The target is an N-acetyltransferase from Actinomycetes.

Target sequence: MNVQKNDDRGSYDAVVDGQVVGMIVYHRPRGDHRITLTHTIVDPAYRGRGIAARLVRHALDDIREQHLTVTNYCTFVADYIADHPEYRQLIDHRFPGHATVPDRPPREHPDDDARAVPDRG

Starting nanobody sequence: QLQLVESGGGLVQAGGSMRLSCAASGTETFFGEGWHRQAPGKQRELVAKINFGGEMYIDSVKGRFTISRDNTKNTVYLQMNSLKVEDTAVYYCAAIVRRNRLEIYWGQGTQVTVSS

In silico complex, binder last:
């Protein structure tokens, strides 16, 4: 599985066998250091393979590398950050988004996501 | 084959209300739907989305806008109340579906202009 950034569409795409099977849709206003994550989805036929977790990890690592903050409207991303607290600092302090990161301890095996729902982000 | 058609935009005075409609052609199962907007000189931004877990809104429209879906008409609505000049934008509906692969589809956009 490869994750590819599509700047024309504004998405991070998870690709398996030449097919986009997962995506995070984003908006980033020109000149703004804040990126907004609007939709996160994994094709139901590809769930249970850790695709969503790898997709989100890639996107958050790329965002951190670019020194951006995140406005998050994706519940899956919020749950991922709760399990991987090193990314909490990426959430924009003024505009965190409506999918709030839960205040809970990280789960022991966070990458086993069998509960992904269409447009769960 | 899938087409999203927005309607309901136009000119409205500040403080007024307007309802946008997004009708989808076909019988696709949608993985999620939303309204986005693009103001002059700005990038497109999310306004509201609806999925199995409910509705979600950006902070600047929360309490004023309501997204809803009529499954019998395969139509998504955006009810906009207490409109402000800063709500002026082209509004686009979006749907996420799988045909051969996951794809996001966009409508043509409908202009909303709020005058003071």
């Amino acid at each position: 599985m490869n994750v590819q950034k599509n700047d024309d569409r504004g998405s991070y795409d998870a690709v398996v066998d030449g097919q986009v099977v997962g995506m995070i849709v984003y908006h980033r206003p020109r000149g703004d250091h804040r990126i907004t994550l609007t939709h996160t989805i994994v094709d139901p036929a590809y769930r249970g393979r850790g695709i969503a977790a790898r997709l989100v990890r890639h996107a958050l690592d790329d965002i951190r590398e670019q020194h951006l903050t995140v406005t998050n409207y994706c519940t899956f991303v919020a749950d991922y950050i709760a399990d991987h607290p090193e990314y909490r600092q990426l959430i924009d302090h003024r505009f965190p988004g409506h999918a709030t990161v839960p205040d809970r301890p990280p789960r022991e095996h966070p990458d086993d996501d069998a509960r992904a729902v269409p447009d769960r982000g | 084959q899938l087409q999203l058609v927005e309607s309901g935009g136009g000119l409205v005075q500040a403080g007024g209300s307007m309802r946008l409609s997004c009708a989808a052609s076909g019988t696709e199962t949608f993985f999620g739907e939303g309204w986005h907007r693009q103001a002059p000189g700005k990038q497109r931004e999310l306004v509201a989305k609806i999925n199995f877990g409910g509705e979600m809104y950006i902070d600047s429209v929360k309490g004023r806008f309501t997204i809803s879906r009529d499954n019998t008409k395969n139509t998504v609505y955006l009810q906009m109340n207490s409109l402000k000049v800063e709500d002026t934008a082209v509004y686009y509906c979006a749907a996420i579906v799988r045909r051969n692969r996951l794809e996001i589809y966009w409508g043509q956009g409908t202009q909303v202009t709020v005058s003071s």

All structures and binding effects here are computed estimates that only experiments could confirm.

What happens when the binder's CDR2 receives N51->Y?

Prediction: The substitution is expected to enhance affinity. N51 hydrogen-bonds to the backbone of target D119, whereas the tyrosine only grazes target T75, D113 and A114, and the binder shifts position. These light contacts do not explain the gain. The variant becomes the parent sequence, the design on which new substitutions are made and judged.

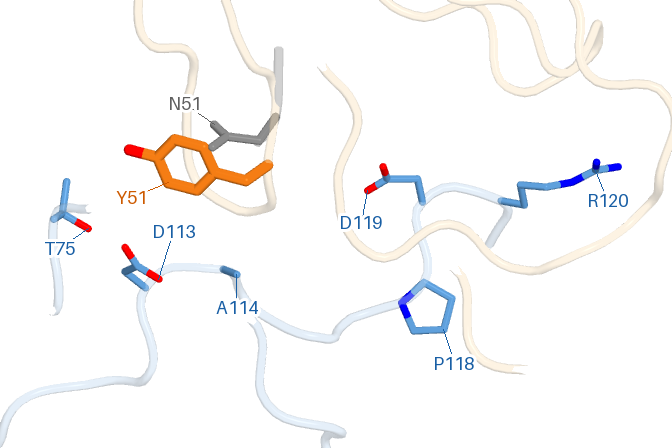
N51->Y is shown with the old side chain in gray, the new one in orange, and target residues including T75, D113, A114 and D119 in blue. The close-ups each come from a single predicted structure, whose polar contacts are dashed; the text follows the consensus of the predictions, so the two can differ.

How does L102->Y in CDR3 affect the binder?

Prediction: It is predicted to be very harmful. L102 makes a backbone-to-backbone hydrogen bond with target V20 and rests against target V21, G22, M23 and I41. With tyrosine, the binder cannot be placed reliably. A long, rigid ring probably fits poorly against these nonpolar strand residues, and the parent sequence keeps leucine.

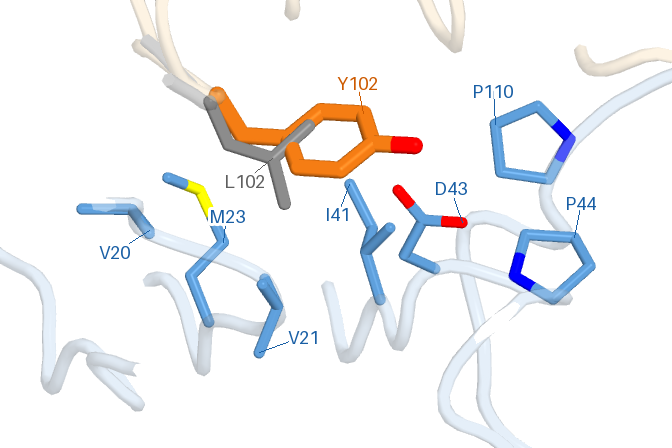
L102->Y is shown among target V20, V21, M23 and I41.

What does the neighboring substitution R101->L do?

Prediction: Affinity is expected to fall. R101 lies against target V20, with its positive charge close to that of target R9. Leucine keeps the V20 contact and removes the like-charge pairing, while binder L102 gains a contact with target D43. The contacts therefore do not account for the loss. Arginine stays.

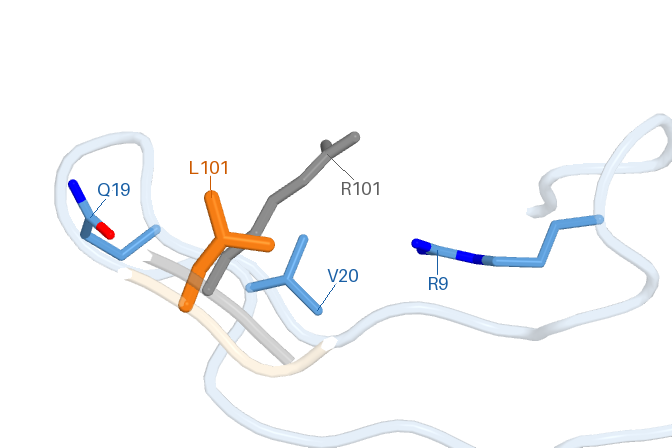
R101->L appears beside target R9, Q19 and V20.

Does M56->V in CDR2 matter?

Prediction: It is predicted to be harmless, with no clear benefit. Methionine reaches target Y73 and H98, while the shorter valine reaches only Y73. Binder F52 picks up target R120, so the H98 contact may be either dispensable or compensated. The parent sequence is unchanged.

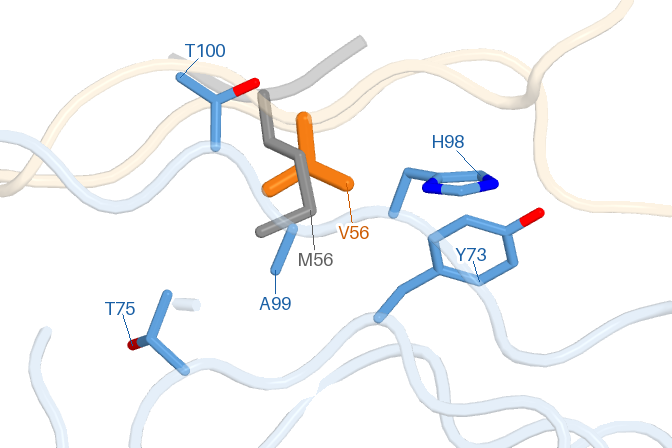
M56->V is drawn with target Y73, T75 and H98.

What follows from K49->N in CDR2?

Prediction: A large reduction in affinity is expected. K49 hydrogen-bonds to the backbone of target T38 and Y73 and lies along target H39. The asparagine variant has no dependable bound model. Although asparagine can donate hydrogen bonds, it probably lacks the reach and charge to replace lysine here. K49 is retained.

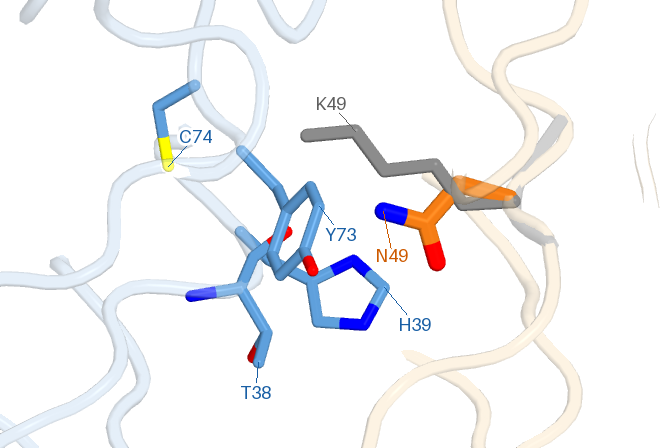
K49->N is overlaid on the parent's pose near target T38, H39, Y73 and C74.

How does the binder fare with R101->G?

Prediction: This substitution is expected to enhance affinity greatly. The arginine's contact with target V20 and its approach to target R9 give way to a glycine that only brushes target Q19 and V20. Relief of charge repulsion may contribute, but leucine also removes the charge and does worse than arginine. Glycine's small size or backbone freedom is thus the likelier advantage. G101 joins Y51 in the parent sequence.

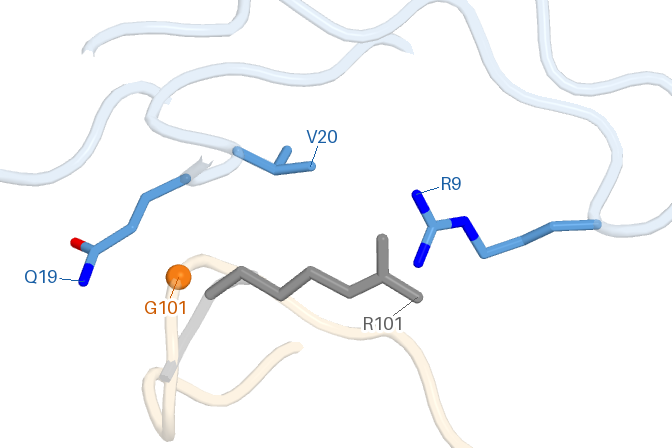
R101->G is shown next to target R9, Q19 and V20.

What is the combined effect of F31->V, Y51->V, I58->D and L102->D in the binder?

Prediction: The set is predicted to be severely harmful. In the parent sequence, F31 touches target P44, Y51 touches target T75, and I58 touches target Y73. L102 covers target V20 through M23, I41 and V42. The variant finds no convincing placement and is dropped. Putting charged aspartates at two hydrophobic contacts is a plausible cause, but no single substitution can be blamed.

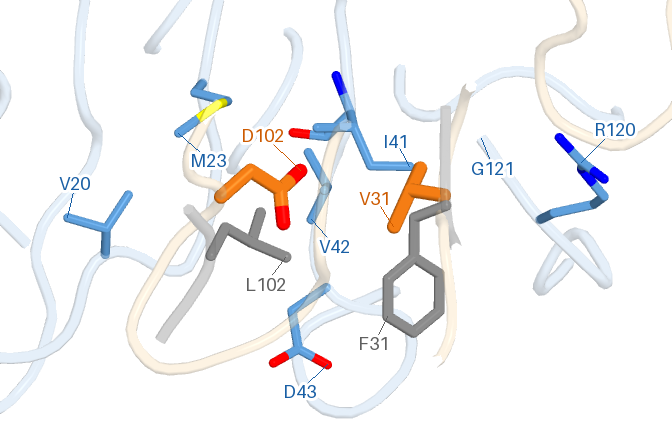
L102->D and F31->V are overlaid on the parent's pose with target V20, M23, I41, V42 and D43.

How does F52->D in CDR2 compare with the parent sequence?

Prediction: Expected affinity is about the same. F52 contacts target E108, whereas aspartate just skims target P118, and binder M56 gains target A99. Tolerance of so different a side chain suggests that the ring contributes little. The substitution is not carried forward.

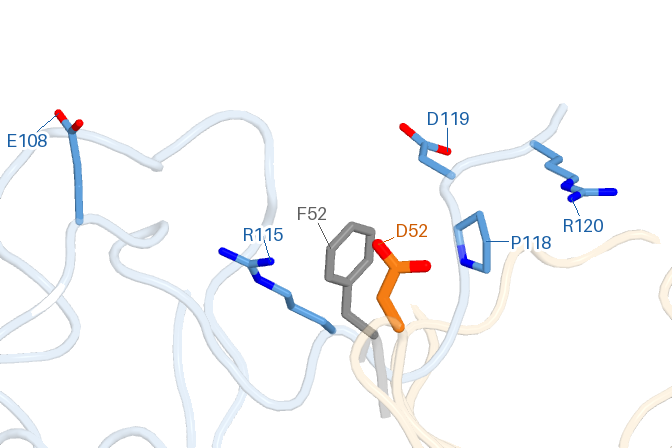
F52->D appears with target E108, R115 and P118.

What if the binder takes F30->Y, Y51->N, E55->Q and L102->I together?

Prediction: The combination is predicted to be helpful. Position 30 in CDR1 has no lasting target contact with either ring. In CDR2, the restored N51 trades tyrosine's contact with target T75 for a hydrogen bond to the backbone of target P102, and Q55 grazes target V101 where glutamate had no steady partner. In CDR3, I102 keeps leucine's backbone bond and packing and adds target D43.

The pose also shifts. Binder L46, M56 and I104 gain target T38, V101 and M23, respectively, while binder I96 loses M23. Isoleucine plausibly suits the nonpolar strand surface, but the credit cannot be divided among the substitutions. All four enter the parent sequence.

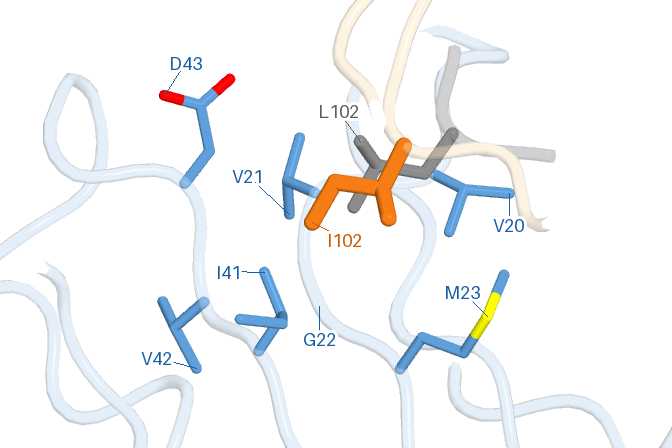
L102->I is shown against target V20 through M23 and I41 through D43.

What does F52->Y do in this new background?

Prediction: It is predicted to be neutral. Binder F52 now only grazes target P106, while tyrosine settles against both P105 and P106. Aromatic rings often pack well on proline, yet the extra contact brings no clear gain, again suggesting a permissive position. F52 remains.

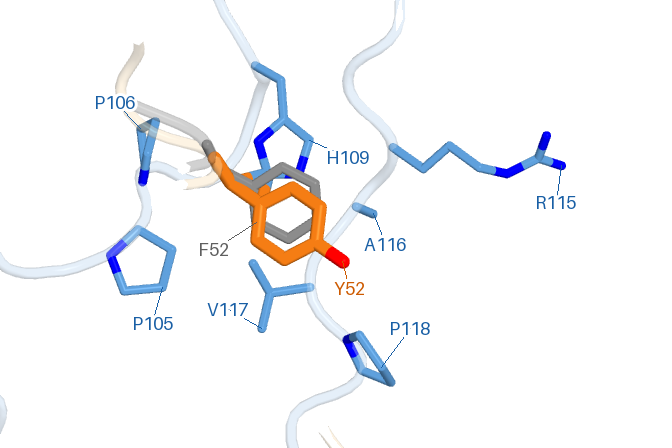
F52->Y is drawn near target P105, P106 and H109.

How does the binder respond to G101->H in CDR3?

Prediction: Histidine is expected to reduce affinity. It presses on target Q19 and V20, which glycine scarcely reaches, and binder R98 gains packing with target D43. However, binder I102 loses target G22 and V42. A side chain at 101 may unsettle its neighbor's fit, so more local contact need not help. Glycine is kept.

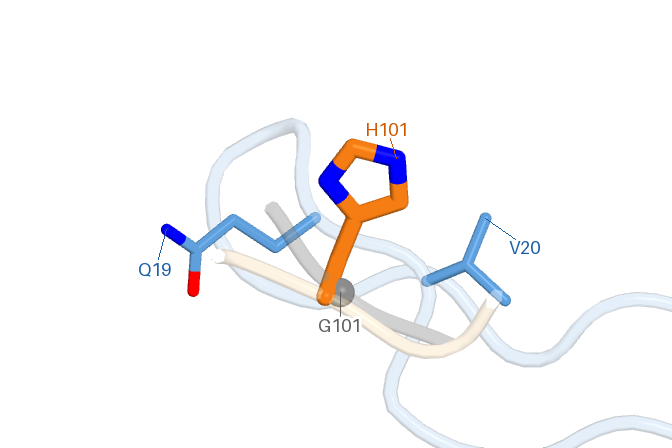
G101->H appears beside target Q19 and V20.

What is the effect of G32->Q in CDR1?

Prediction: Little change in affinity is expected. Glycine has no steady contact, while glutamine hydrogen-bonds to target H39 and the backbone of target T40. The cost of desolvating and ordering a flexible polar side chain may cancel the value of those bonds. The parent sequence keeps G32.

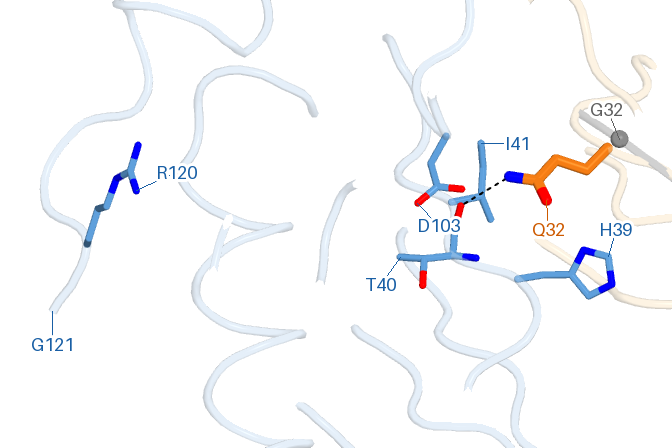
G32->Q is shown with target H39, T40 and I41.

What comes of I96->D in CDR3?

Prediction: This is predicted to be very harmful. I96 sits against target H39 and I41, and the aspartate variant yields no trustworthy bound arrangement. The likely cost is lost hydrophobic packing, together with a charge shielded from water beside target I41. Isoleucine stays.

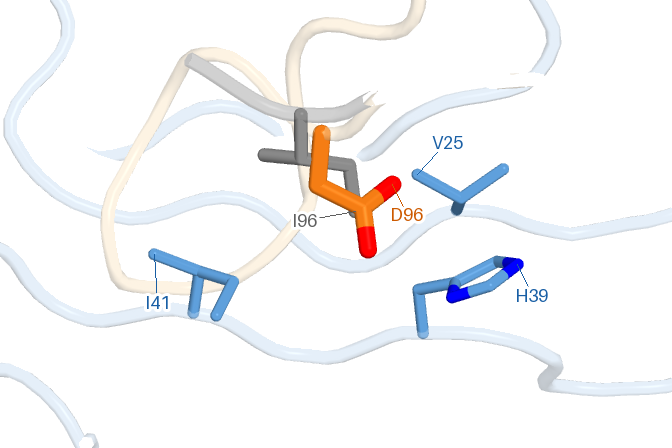
I96->D is overlaid on the parent's pose near target V25, H39 and I41.

How do the binder substitutions G53->N, I58->Y, N100->D and I104->V work together?

Prediction: They are expected to reduce affinity sharply. In CDR2, N53 loses glycine's faint contacts with target V101, P102 and P106, while Y58 still meets target Y73. In CDR3, position 100 grazes target Q19 as before, and the smaller V104 keeps target R9 and M23 but loses V25. The binder shifts, its Q43 gaining a hydrogen bond to target R34 and its M56 a contact with target A99. Lost packing at 104 or lost flexibility at 53 could matter, but neither is tested alone. None of the four is kept.

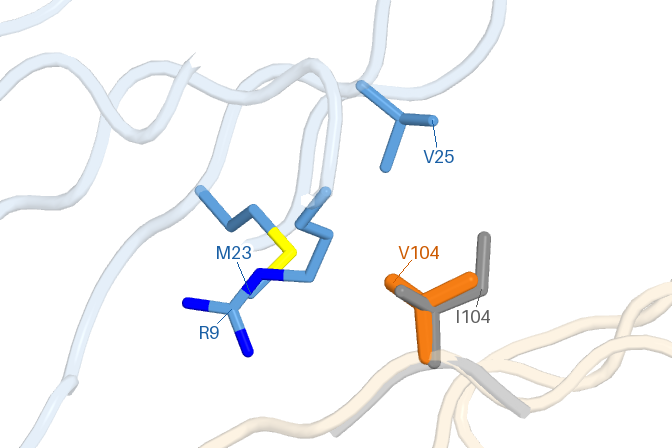
I104->V is drawn with target R9, M23 and V25.

What happens with F31->I in CDR1?

Prediction: The substitution is predicted to be harmful. Phenylalanine spans target I41 and P44, but isoleucine reaches only I41. Binder I102 also loses target G22 and V42, although binder R98 gains packing with target D43. The ring's breadth seems to matter beyond its hydrophobicity, and F31 is retained.

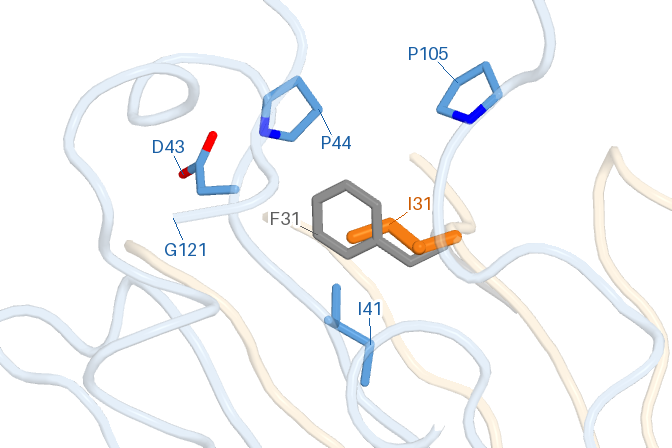
F31->I appears near target I41, D43 and P44.

How does G54->D in CDR2 turn out?

Prediction: Reduced affinity is expected. Glycine lightly touches target V101, whereas aspartate meets target R120 in a shifted pose. Binder D59 gains a hydrogen bond to target H98, but binder Y57 loses its backbone bond to that residue and binder M56 loses target V101. The rearrangement appears to cost more than it returns, so G54 stays.

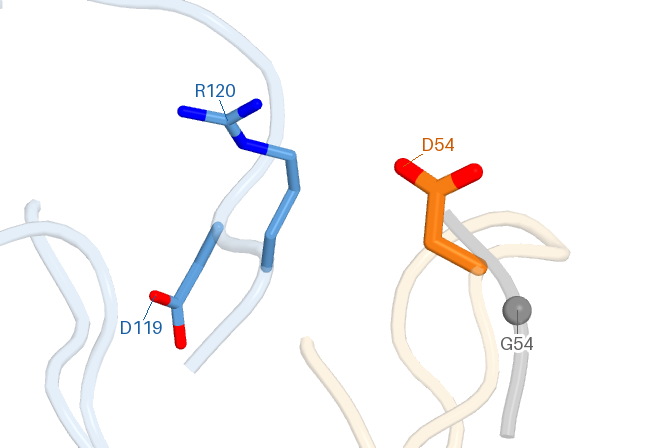
G54->D is shown beside target D119 and R120.

What results from combining Y30->F, F52->L, M56->D and I102->D in the binder?

Prediction: The variant is predicted to be severely harmful to binding. In the parent sequence, Y30 has no steady contact and F52 only skims target P106. M56, however, engages target Y73, H98 and V101, and I102 covers target V20 through M23 and I41 through D43. No reliable complex emerges after the substitutions. The two aspartates are the likeliest causes, though their effects are not isolated. The parent sequence stands.

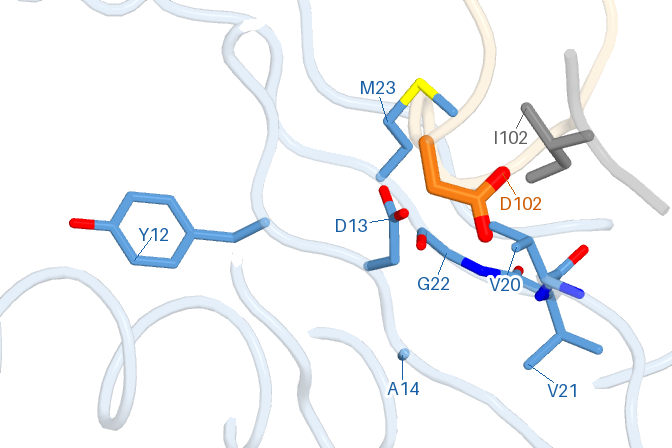
I102->D is overlaid on the parent's pose with target V20, V21, G22 and M23.

What does I102->W do in CDR3?

Prediction: Tryptophan is expected to reduce affinity greatly. It still contacts target V20, V21, M23, I41 and D43, but loses G22, V42 and the backbone hydrogen bond with V20. Binder F31 also comes away from target I41 and P44. The bulky ring probably props the surfaces apart, consistent with the tyrosine result at this position. I102 is kept.

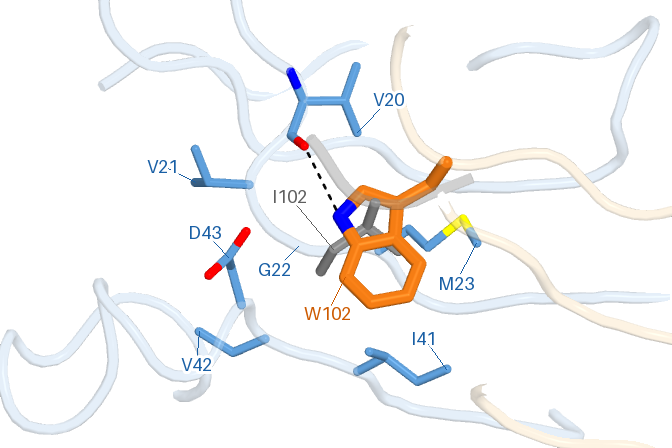
I102->W is drawn against target V20 through M23 and I41 through D43.

The best design overall differs from the start by F30->Y, E55->Q, R101->G and L102->I, with position 51 back at asparagine. Its predicted binding is far better than that of the start, and its interface is modelled with confidence.

Final sequence: QLQLVESGGGLVQAGGSMRLSCAASGTETYFGEGWHRQAPGKQRELVAKINFGGQMYIDSVKGRFTISRDNTKNTVYLQMNSLKVEDTAVYYCAAIVRRNGIEIYWGQGTQVTVSS

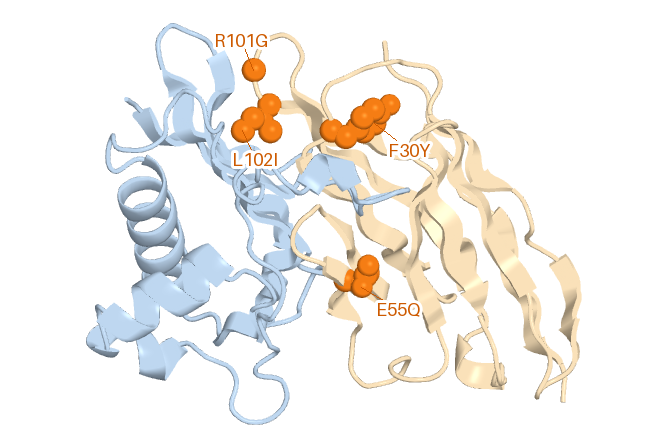
The whole final complex shows the target in pale blue and the binder in pale orange, with side chains that differ from the start as orange spheres.

Against this target, the predictions favor a CDR3 that fits closely on the strands carrying target V20 through M23, I41 and V42. Binder position 102 is best served by a medium aliphatic side chain, isoleucine or leucine, with its backbone bonded to target V20. Glycine is preferred at 101 over arginine, leucine or histidine. Hydrophobic I96 and aromatic F31 of the binder complete the packing around target I41.

The predictions also favor the binder's long, positive K49, which reaches the backbone of target T38 and Y73. In the final model, binder L46, M56 and I58 supply nonpolar contacts to target Y73, and binder I104 covers target M23 and V25. Binder H36 hydrogen-bonds to target H27 and H39, and binder R98 forms a salt bridge with target D43, although no variant tests these two.

The binder changes to avoid, by these predictions, are large rings at 102, aspartate at 96 or 54, asparagine at 49 and isoleucine at 31. Aspartate at 102 is also suspect, though it appears only in combinations. Positions 52 and 32 tolerate the single substitutions tried, as 56 tolerates valine, but added contacts at 52 and 32 bring no expected gain in affinity.